The target is a JAB domain-containing protein from Myxococcaceae, possibly a single domain of it: MRKVTSLVFRRPNGGQVAVSECVVQLLIRHRQIKDRDHEAGGVLLGRCIVDSENIVVDQASEPTGSDIRSRFRFFRSKSPAQRLVDDAWASSNGTMNYLGEWHSHPETHPHPSTVDLENWRWIASRAVLEQNFLLFLIVGIVSTQIWELDRHHMTVQQLQPVSFSA

The starting binder is a nanobody, numbered sequentially along its chain: EVQLVESGGGLVQPGGSLRLSCAASGSLENIFSKAWYRQAPGKGRELVAGITAFGSTEYADSVKGRFTISRDNAKNTLYLQMNSLRPEDTAVYYCAFLKLNPRRGLFDNYWGQGTLVTVSS

Predicted structure:
């Protein structure tokens, strides 16, 4: 019997990014399968594992039925998505970090648009973070793909999967 | 802190035009995008038009060809030109700015108080 499991990807530096099962389930709920499905998206939260190059994506925000997410990323003041992020930060005593963002594409195997890349670099150039990377995840109809942005060089690389999805 | 004040709403006949303005003040660095939303009585708030920091625009299908979003960065003002108005455009129109909080990597939403547009048949 197959079930939804975590996804694991290889980083350029040899480390791994593990996307937890709960995040994978959340992302699958937001696939753009029907013609009228809206683009969905949110932020990725997680941990950089001490003394390693490994990253765990523990949580992600998601839109509500009234919060339409597009490339403009609009939320109501103190939206449910923003409140989830704020609560995770508070309950973790600051150990849960902003890792990047996710959004959906209506294609089978997604790739970032020119606009996506411009937005990612805009965020990367302005964020004040301890880590020198950001993660960007796109949920397609069949596959979920992830990119790592290196903030030193502002380069974007697609990460290769390590774990076998069922 | 971002403060947004809309103006330009009012009563207009079908087929008429209005120009909405949104004056922004406060800490205006790191604004990712700016938009106009509207909310008709008993309905949810919907995106009308948006513009990113790079100038890319998006419009709701119901307003394409009739409404134009624009900005004046020197005056920190966002505009919505509304032409060929219809009764179904009656709503409270809100200006919204999406600002990156650089220390947490999170976006904050800032909303104006809204301005009422009434299109009476």
């Amino acid at each position: 019997m197959r079930k939804v499991t975590s996804l694991v990807f290889r980083r350029p530096n040899g480390g791994q990014v593990a996307v937890s099962e709960c995040v994978v389930q959340l992302l699958i709920r937001h696939r753009q399968i029907k013609d009228r499905d809206h683009e969905a998206g949110g932020v990725l939260l997680g941990r950089c594992i001490v003394d390693s190059e490994n990253i765990v994506v523990d949580q992600a925000s998601e839109p509500t039925g009234s919060d339409i997410r597009s490339r403009f990323r609009f939320f109501r003041s103190k939206s449910p998505a923003q409140r989830l992020v704020d609560d995770a930060w508070a309950s973790s005593n600051g150990t849960m970090n902003y890792l990047g963002e996710w959004h959906s594409h209506p294609e089978t195997h997604p790739h970032p648009s020119t606009v996506d890349l411009e937005n990612w670099r805009w965020i990367a150039s302005r964020a004040v973070l301890e880590q020198n990377f950001l993660l960007f995840l796109i949920v397609g109809i069949v596959s979920t793909q992830i990119w790592e942005l290196d903030r030193h060089h502002m380069t974007v690389q697609q990460l290769q999967p390590v774990s076998f999805s069922a | 802190e971002v403060q947004l004040v809309e103006s330009g709403g009012g009563l207009v006949q079908p087929g008429g035009s209005l120009r909405l303005s949104c004056a922004a003040s406060g800490s205006l660095e790191n604004i990712f995008s700016k938009a106009w939303y509207r909310q008709a009585p008993g309905k949810g708030r919907e995106l009308v038009a948006g513009i990113t920091a790079f100038g890319s625009t998006e419009y709701a299908d119901s307003v394409k060809g009739r409404f134009t979003i624009s900005r004046d960065n020197a005056k920190n003002t966002l505009y919505l030109q509304m032409n060929s108005l219809r009764p179904e455009d009656t709503a409270v129109y809100y200006c919204a700015f999406l600002k990156l909080n650089p220390r947490r990597g999170l976006f904050d939403n800032y909303w104006g108080q809204g301005t009422l547009v009434t299109v009476s048949s």

All structures and binding outcomes here are computed predictions, and none is a measurement.

What happens when the nanobody takes F32D in CDR1 and R104Q in CDR3? Predicted binding is weaker. An aromatic ring becomes an acid and a positive charge is removed, but neither version has a reliably modelled position on the target, so contacts cannot explain the decline. The starting design remains the running best.

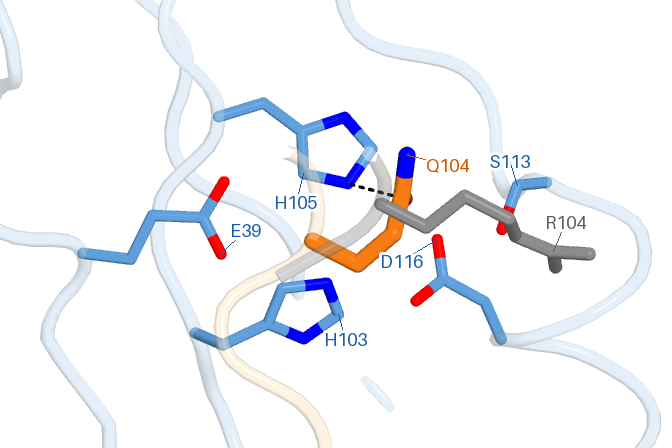
R104Q, with the old binder laid onto the new pose, beside target Glu39, His103, His105, Ser113 and Asp116; close-ups show old side chains in gray, new ones in orange and target residues in blue. Only one of the repeated predictions is pictured each time, with dashes for its possible hydrogen bonds; the text follows the consensus of the predictions, so the two can differ.

How about T52W in CDR2 with F107Y in CDR3? The pair is predicted to be beneficial and becomes the running best. A defined pose now appears, with the binder's Trp52 against target Phe72, Arg73, Val115 and Asn119, and its Tyr107 hydrogen-bonding to target Glu101. Tryptophan offers far more surface than threonine, and tyrosine has a hydroxyl that phenylalanine lacks, so either could be contributing.

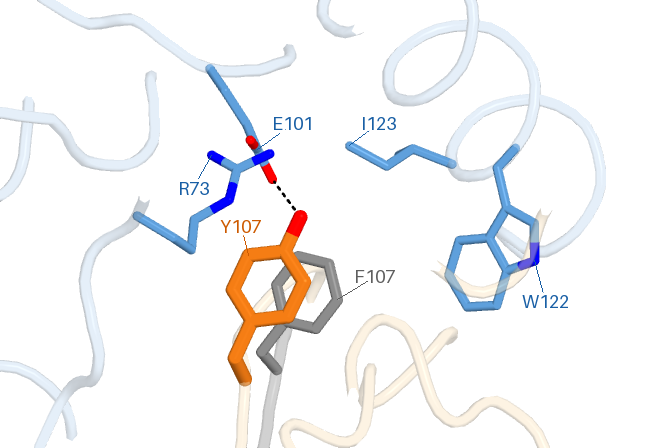
F107Y with target Arg73, Glu101, Trp122 and Ile123.

Where do S33I in CDR1 and W52V lead? Predicted binding is much weaker, and the pose becomes uncertain. Valine probably cannot span the patch that Trp52 covers. The binder's Ser33 only grazes target Phe75, but isoleucine's added bulk there could also be responsible.

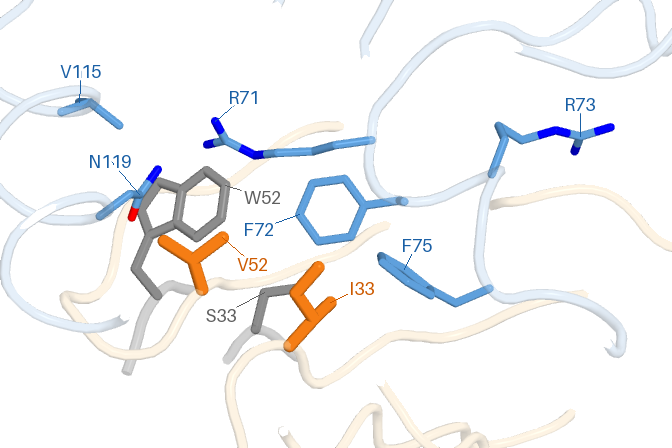
W52V and S33I with target Arg71, Phe72, Arg73, Phe75, Val115 and Asn119.

What do S56N in CDR2 and L100I in CDR3 bring? They are predicted to be very harmful, leaving no dependable pose. In the running best, Ser56 has no lasting contact with the target, while Leu100 rests on target Trp122 and Arg126. Isoleucine branches nearer the backbone and may fit that surface poorly, though this round cannot separate the two mutations.

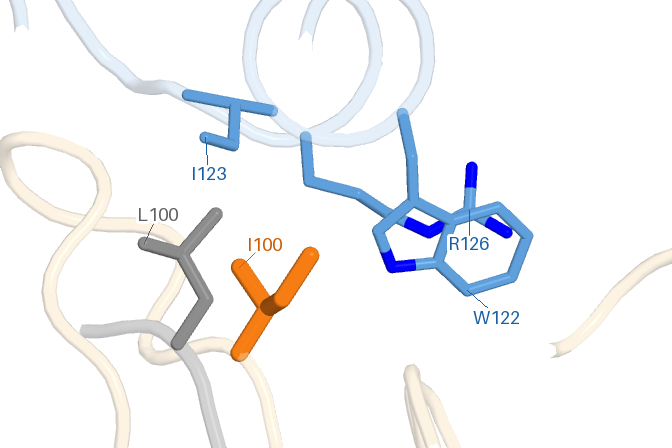
L100I with target Trp122, Ile123 and Arg126.

And if CDR3 takes L106I and Y110F? The pair is predicted to be neutral, so the running best stands. The binder's Leu106 lies against target Val43, Gln82 and Val85, and isoleucine keeps Gln82 and Val85 while losing Val43. Residue 110 makes no consistent contact with or without its hydroxyl. Both sites seem to tolerate these conservative changes.

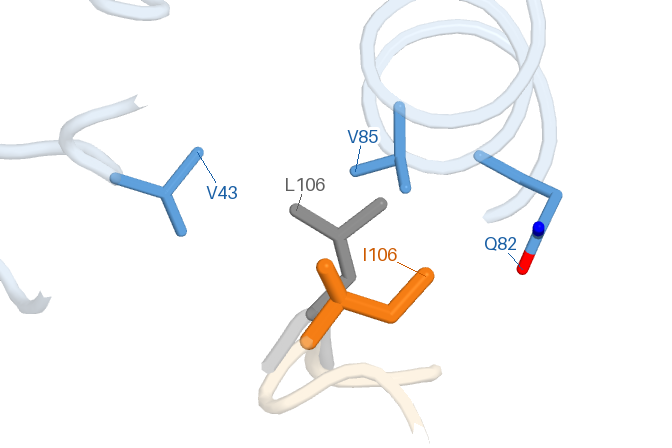
L106I with target Val43, Gln82 and Val85.

What of Y107R and D108W, side by side in CDR3? Predicted binding is far weaker, and the nanobody can no longer be placed reliably. The mutations remove Tyr107, with its hydrogen bond to target Glu101, and Asp108, which lies against target Lys78. Arginine could in principle pair with glutamate, but it may lack the right geometry here, or the large tryptophan may be hard to accommodate.

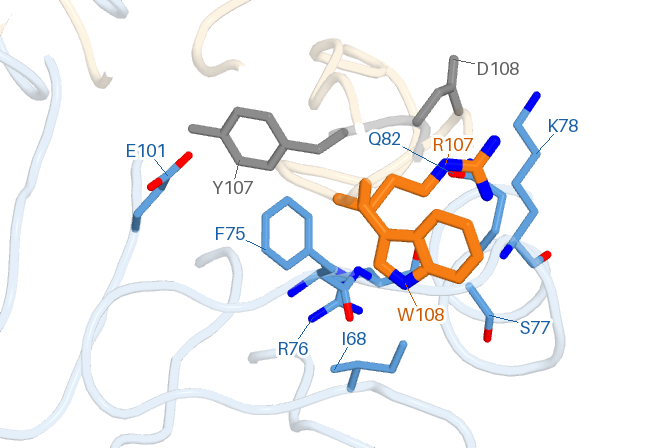
Y107R and D108W, laid onto the earlier design's pose, with target Ile68, Phe75, Arg76, Ser77, Lys78, Gln82 and Glu101.

How does the nanobody fare with A53L in CDR2 and D108G? These are predicted to be strongly deleterious, and no clear pose remains. The binder's Ala53 sits against target Trp122, where leucine may be too big. Glycine at 108 removes an acid beside target Lys78 and makes the loop more flexible. Either could account for the result.

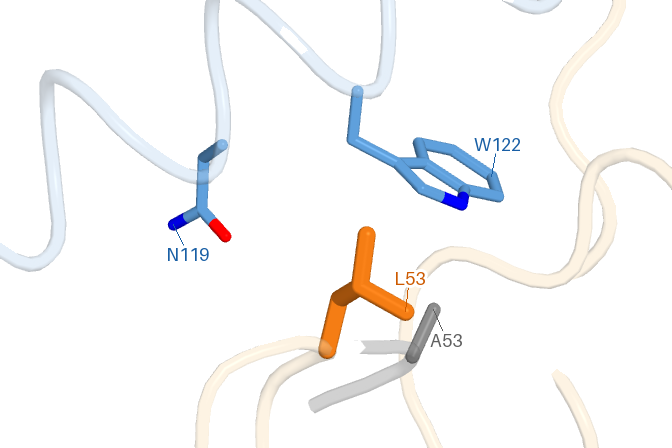
A53L with target Asn119 and Trp122.

What does S33N do alone? It is predicted to be very harmful, with the pose again unresolved. The slight contact between Ser33 and target Phe75 hardly explains so large an effect. Since the variant with isoleucine here also fares badly, the site may have room only for a small side chain.

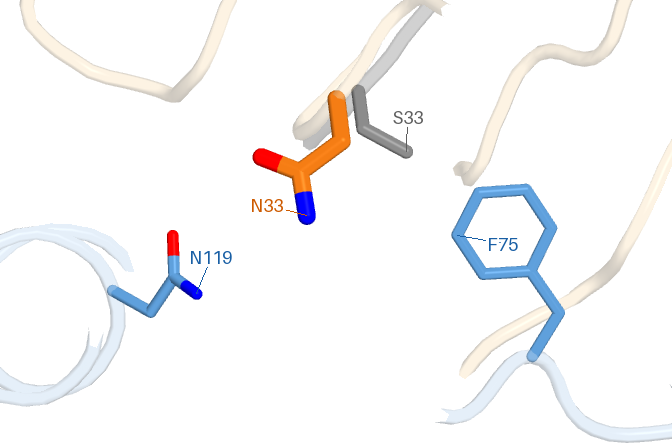
S33N with target Phe75 and Asn119.

What about its CDR1 neighbour, with F32T? Predicted binding becomes much weaker and the placement doubtful. In the running best, Phe32 lies across target Asn119, Trp122 and Ile123, along one face of a helix. Threonine is shorter and more polar, and presumably cannot cover that largely hydrophobic surface.

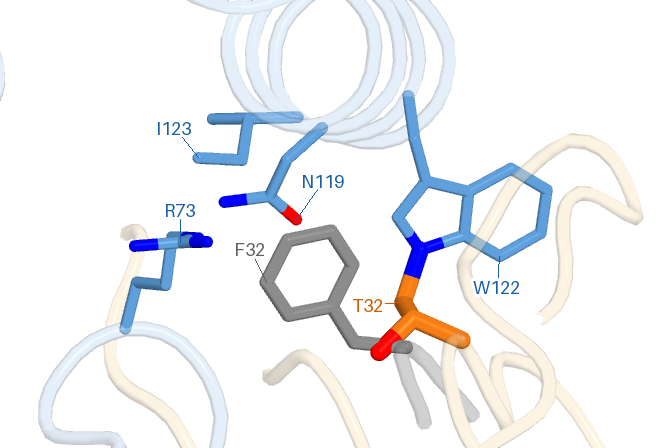
F32T with target Arg73, Asn119, Trp122 and Ile123.

How does L100V compare with the running best? It is predicted to be strongly deleterious and yields no trustworthy pose. Valine has less reach than leucine toward target Trp122 and Arg126. Like the isoleucine tried earlier, it also branches at the beta carbon, suggesting that shape matters here as well as hydrophobicity.

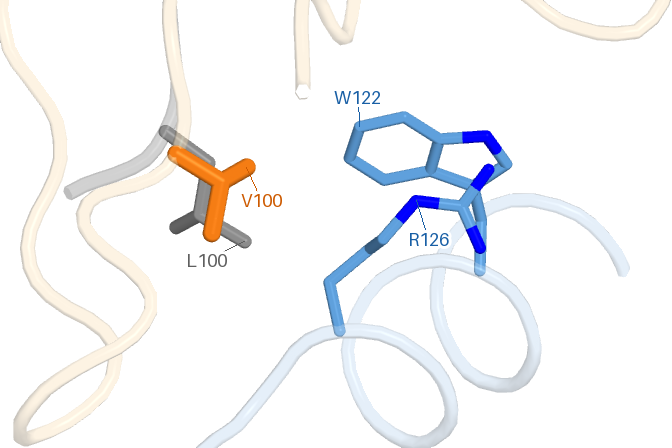
L100V with target Trp122 and Arg126.

What follows from F54R in CDR2 together with Y107G? Predicted binding is far weaker, with no settled pose. The binder's Phe54 covers target Val115, Glu118 and Asn119, and arginine trades that flat ring for a flexible, charged chain. Glycine at 107 cannot make tyrosine's hydrogen bond to target Glu101. Any attraction between the new arginine and Glu118 apparently fails to offset these changes.

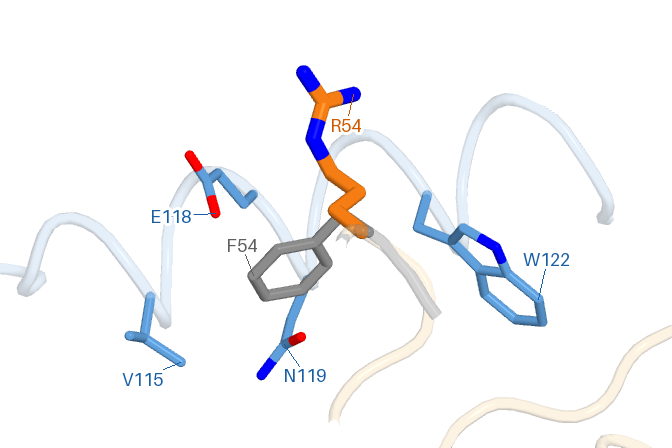
F54R, laid onto the earlier design's pose, with target Val115, Glu118, Asn119 and Trp122.

What does L100F make of the same CDR3 site tried with valine? It is predicted to be helpful and joins the running best. The binder's Phe100 keeps leucine's contacts with target Trp122 and Arg126 and extends to Ile123 and Ala127. Taken with the isoleucine and valine variants, this suggests a site that favors a long hydrophobic side chain, unbranched at the beta carbon, with a ring filling it more fully.

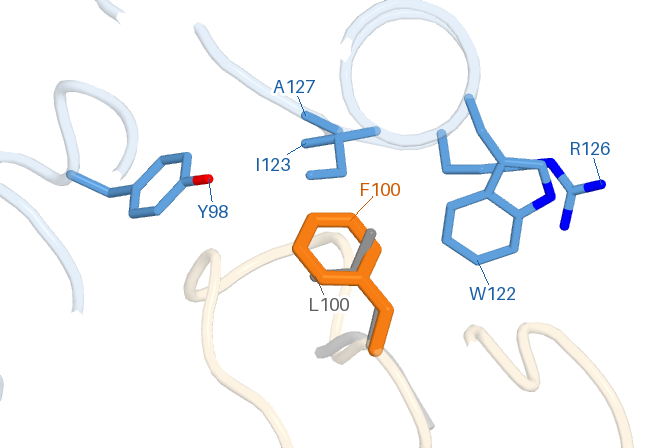
L100F with target Tyr98, Trp122, Ile123, Arg126 and Ala127.

What is the effect of G50S in CDR2? Predicted binding is much weaker, although a pose survives. The binder's Gly50 brushes target Phe72, whereas serine brushes Arg73. Elsewhere, binder Asn109 gains contact with target Phe75, and binder Leu106 loses target Val43. Even a small side chain may shift the fit, though these modest changes do not fully explain the drop.

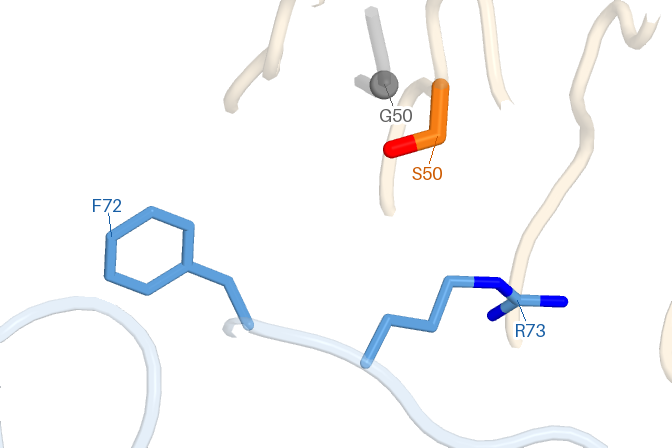
G50S with target Phe72 and Arg73.

And L98P, near the base of CDR3? This mutation is predicted to be very harmful, and the pose becomes unreliable. The binder's Leu98 only skims target Phe72 and Arg73, so lost contact seems an insufficient reason. Proline restricts the backbone and removes its amide hydrogen, which may distort the strand leading into the loop.

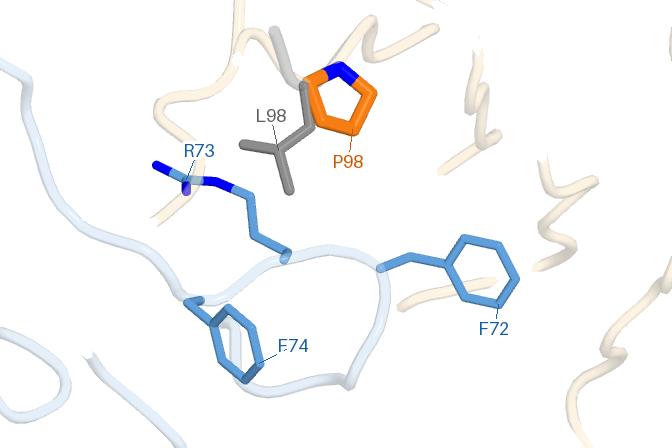
L98P, laid onto the earlier design's pose, with target Phe72, Arg73 and Phe74.

What comes of E58A, just after CDR2's tip, with G105P in CDR3? Predicted binding is stronger, and both enter the running best. Alanine gives up Glu58's salt bridge to target Arg71 but stays against Phe72. Where Gly105 lightly meets target Val43 and Tyr98, proline nestles against Trp89, Tyr98 and Leu129, while binder Leu106 loses target Gln82. Proline's ring suits aromatic neighbours and may stiffen the loop, but neither mutation is tested alone.

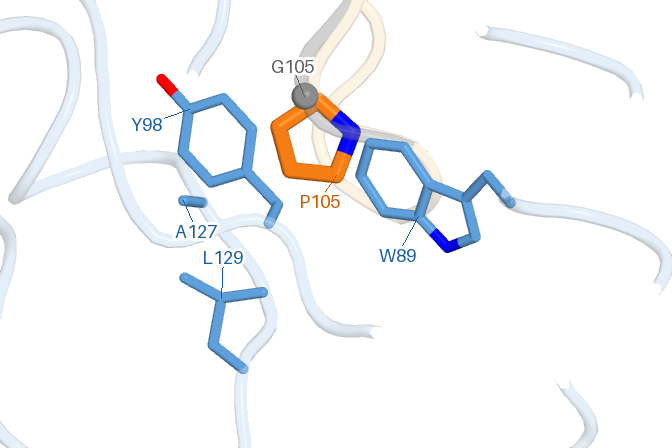
G105P with target Trp89, Tyr98, Ala127 and Leu129.

That design is the best overall, carrying T52W, E58A, L100F, G105P and F107Y. Its predicted binding is far stronger than the start's, with moderate confidence in the modelled interface: EVQLVESGGGLVQPGGSLRLSCAASGSLENIFSKAWYRQAPGKGRELVAGIWAFGSTAYADSVKGRFTISRDNAKNTLYLQMNSLRPEDTAVYYCAFLKFNPRRPLYDNYWGQGTLVTVSS

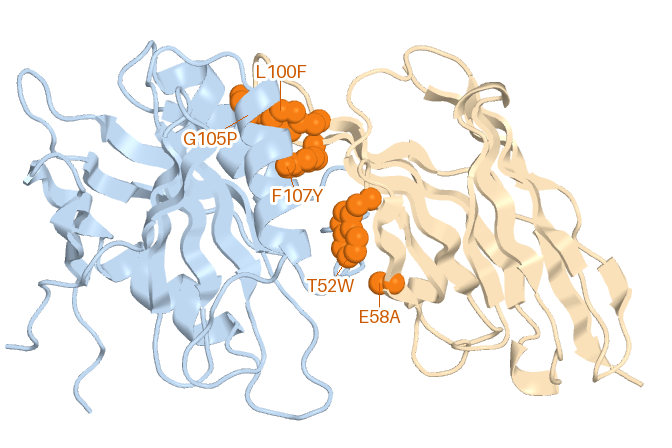
The whole final complex, with the target pale blue, the binder pale orange and side chains that differ from the start as orange spheres.

So what does this target want from a binder? The predictions favor broad hydrophobic cover of its helix around Trp122, supplied by the binder's Phe32 and Phe100, with Ala53 and Phe54 alongside and Asn30 hydrogen-bonding to target Arg126. The target's loop from Ile68 to Arg76 meets the binder's Trp52, Ala58 and Asn109, together with framework residues Tyr37, Arg45, Leu47 and Trp111, though the framework's role is untested.

In CDR3, the favored design sets Pro105 against target Trp89, Tyr98 and Leu129, and offers Tyr107's hydroxyl to target Glu101. Both arrive in paired mutations, as does Trp52, so their individual worth is less certain. The binder's Pro102 adds a backbone hydrogen bond to target Val128, and position 106 appears to accept leucine or isoleucine.

The predictions argue most clearly against enlarging the binder's Ser33 or Gly50, putting threonine at 32 or valine at 100, and placing proline at 98. Paired mutations also counsel caution in replacing Trp52, Ala53, Phe54, Tyr107 or Asp108. Overall, they favor rings against the target's hydrophobic patches and small side chains where space seems tight.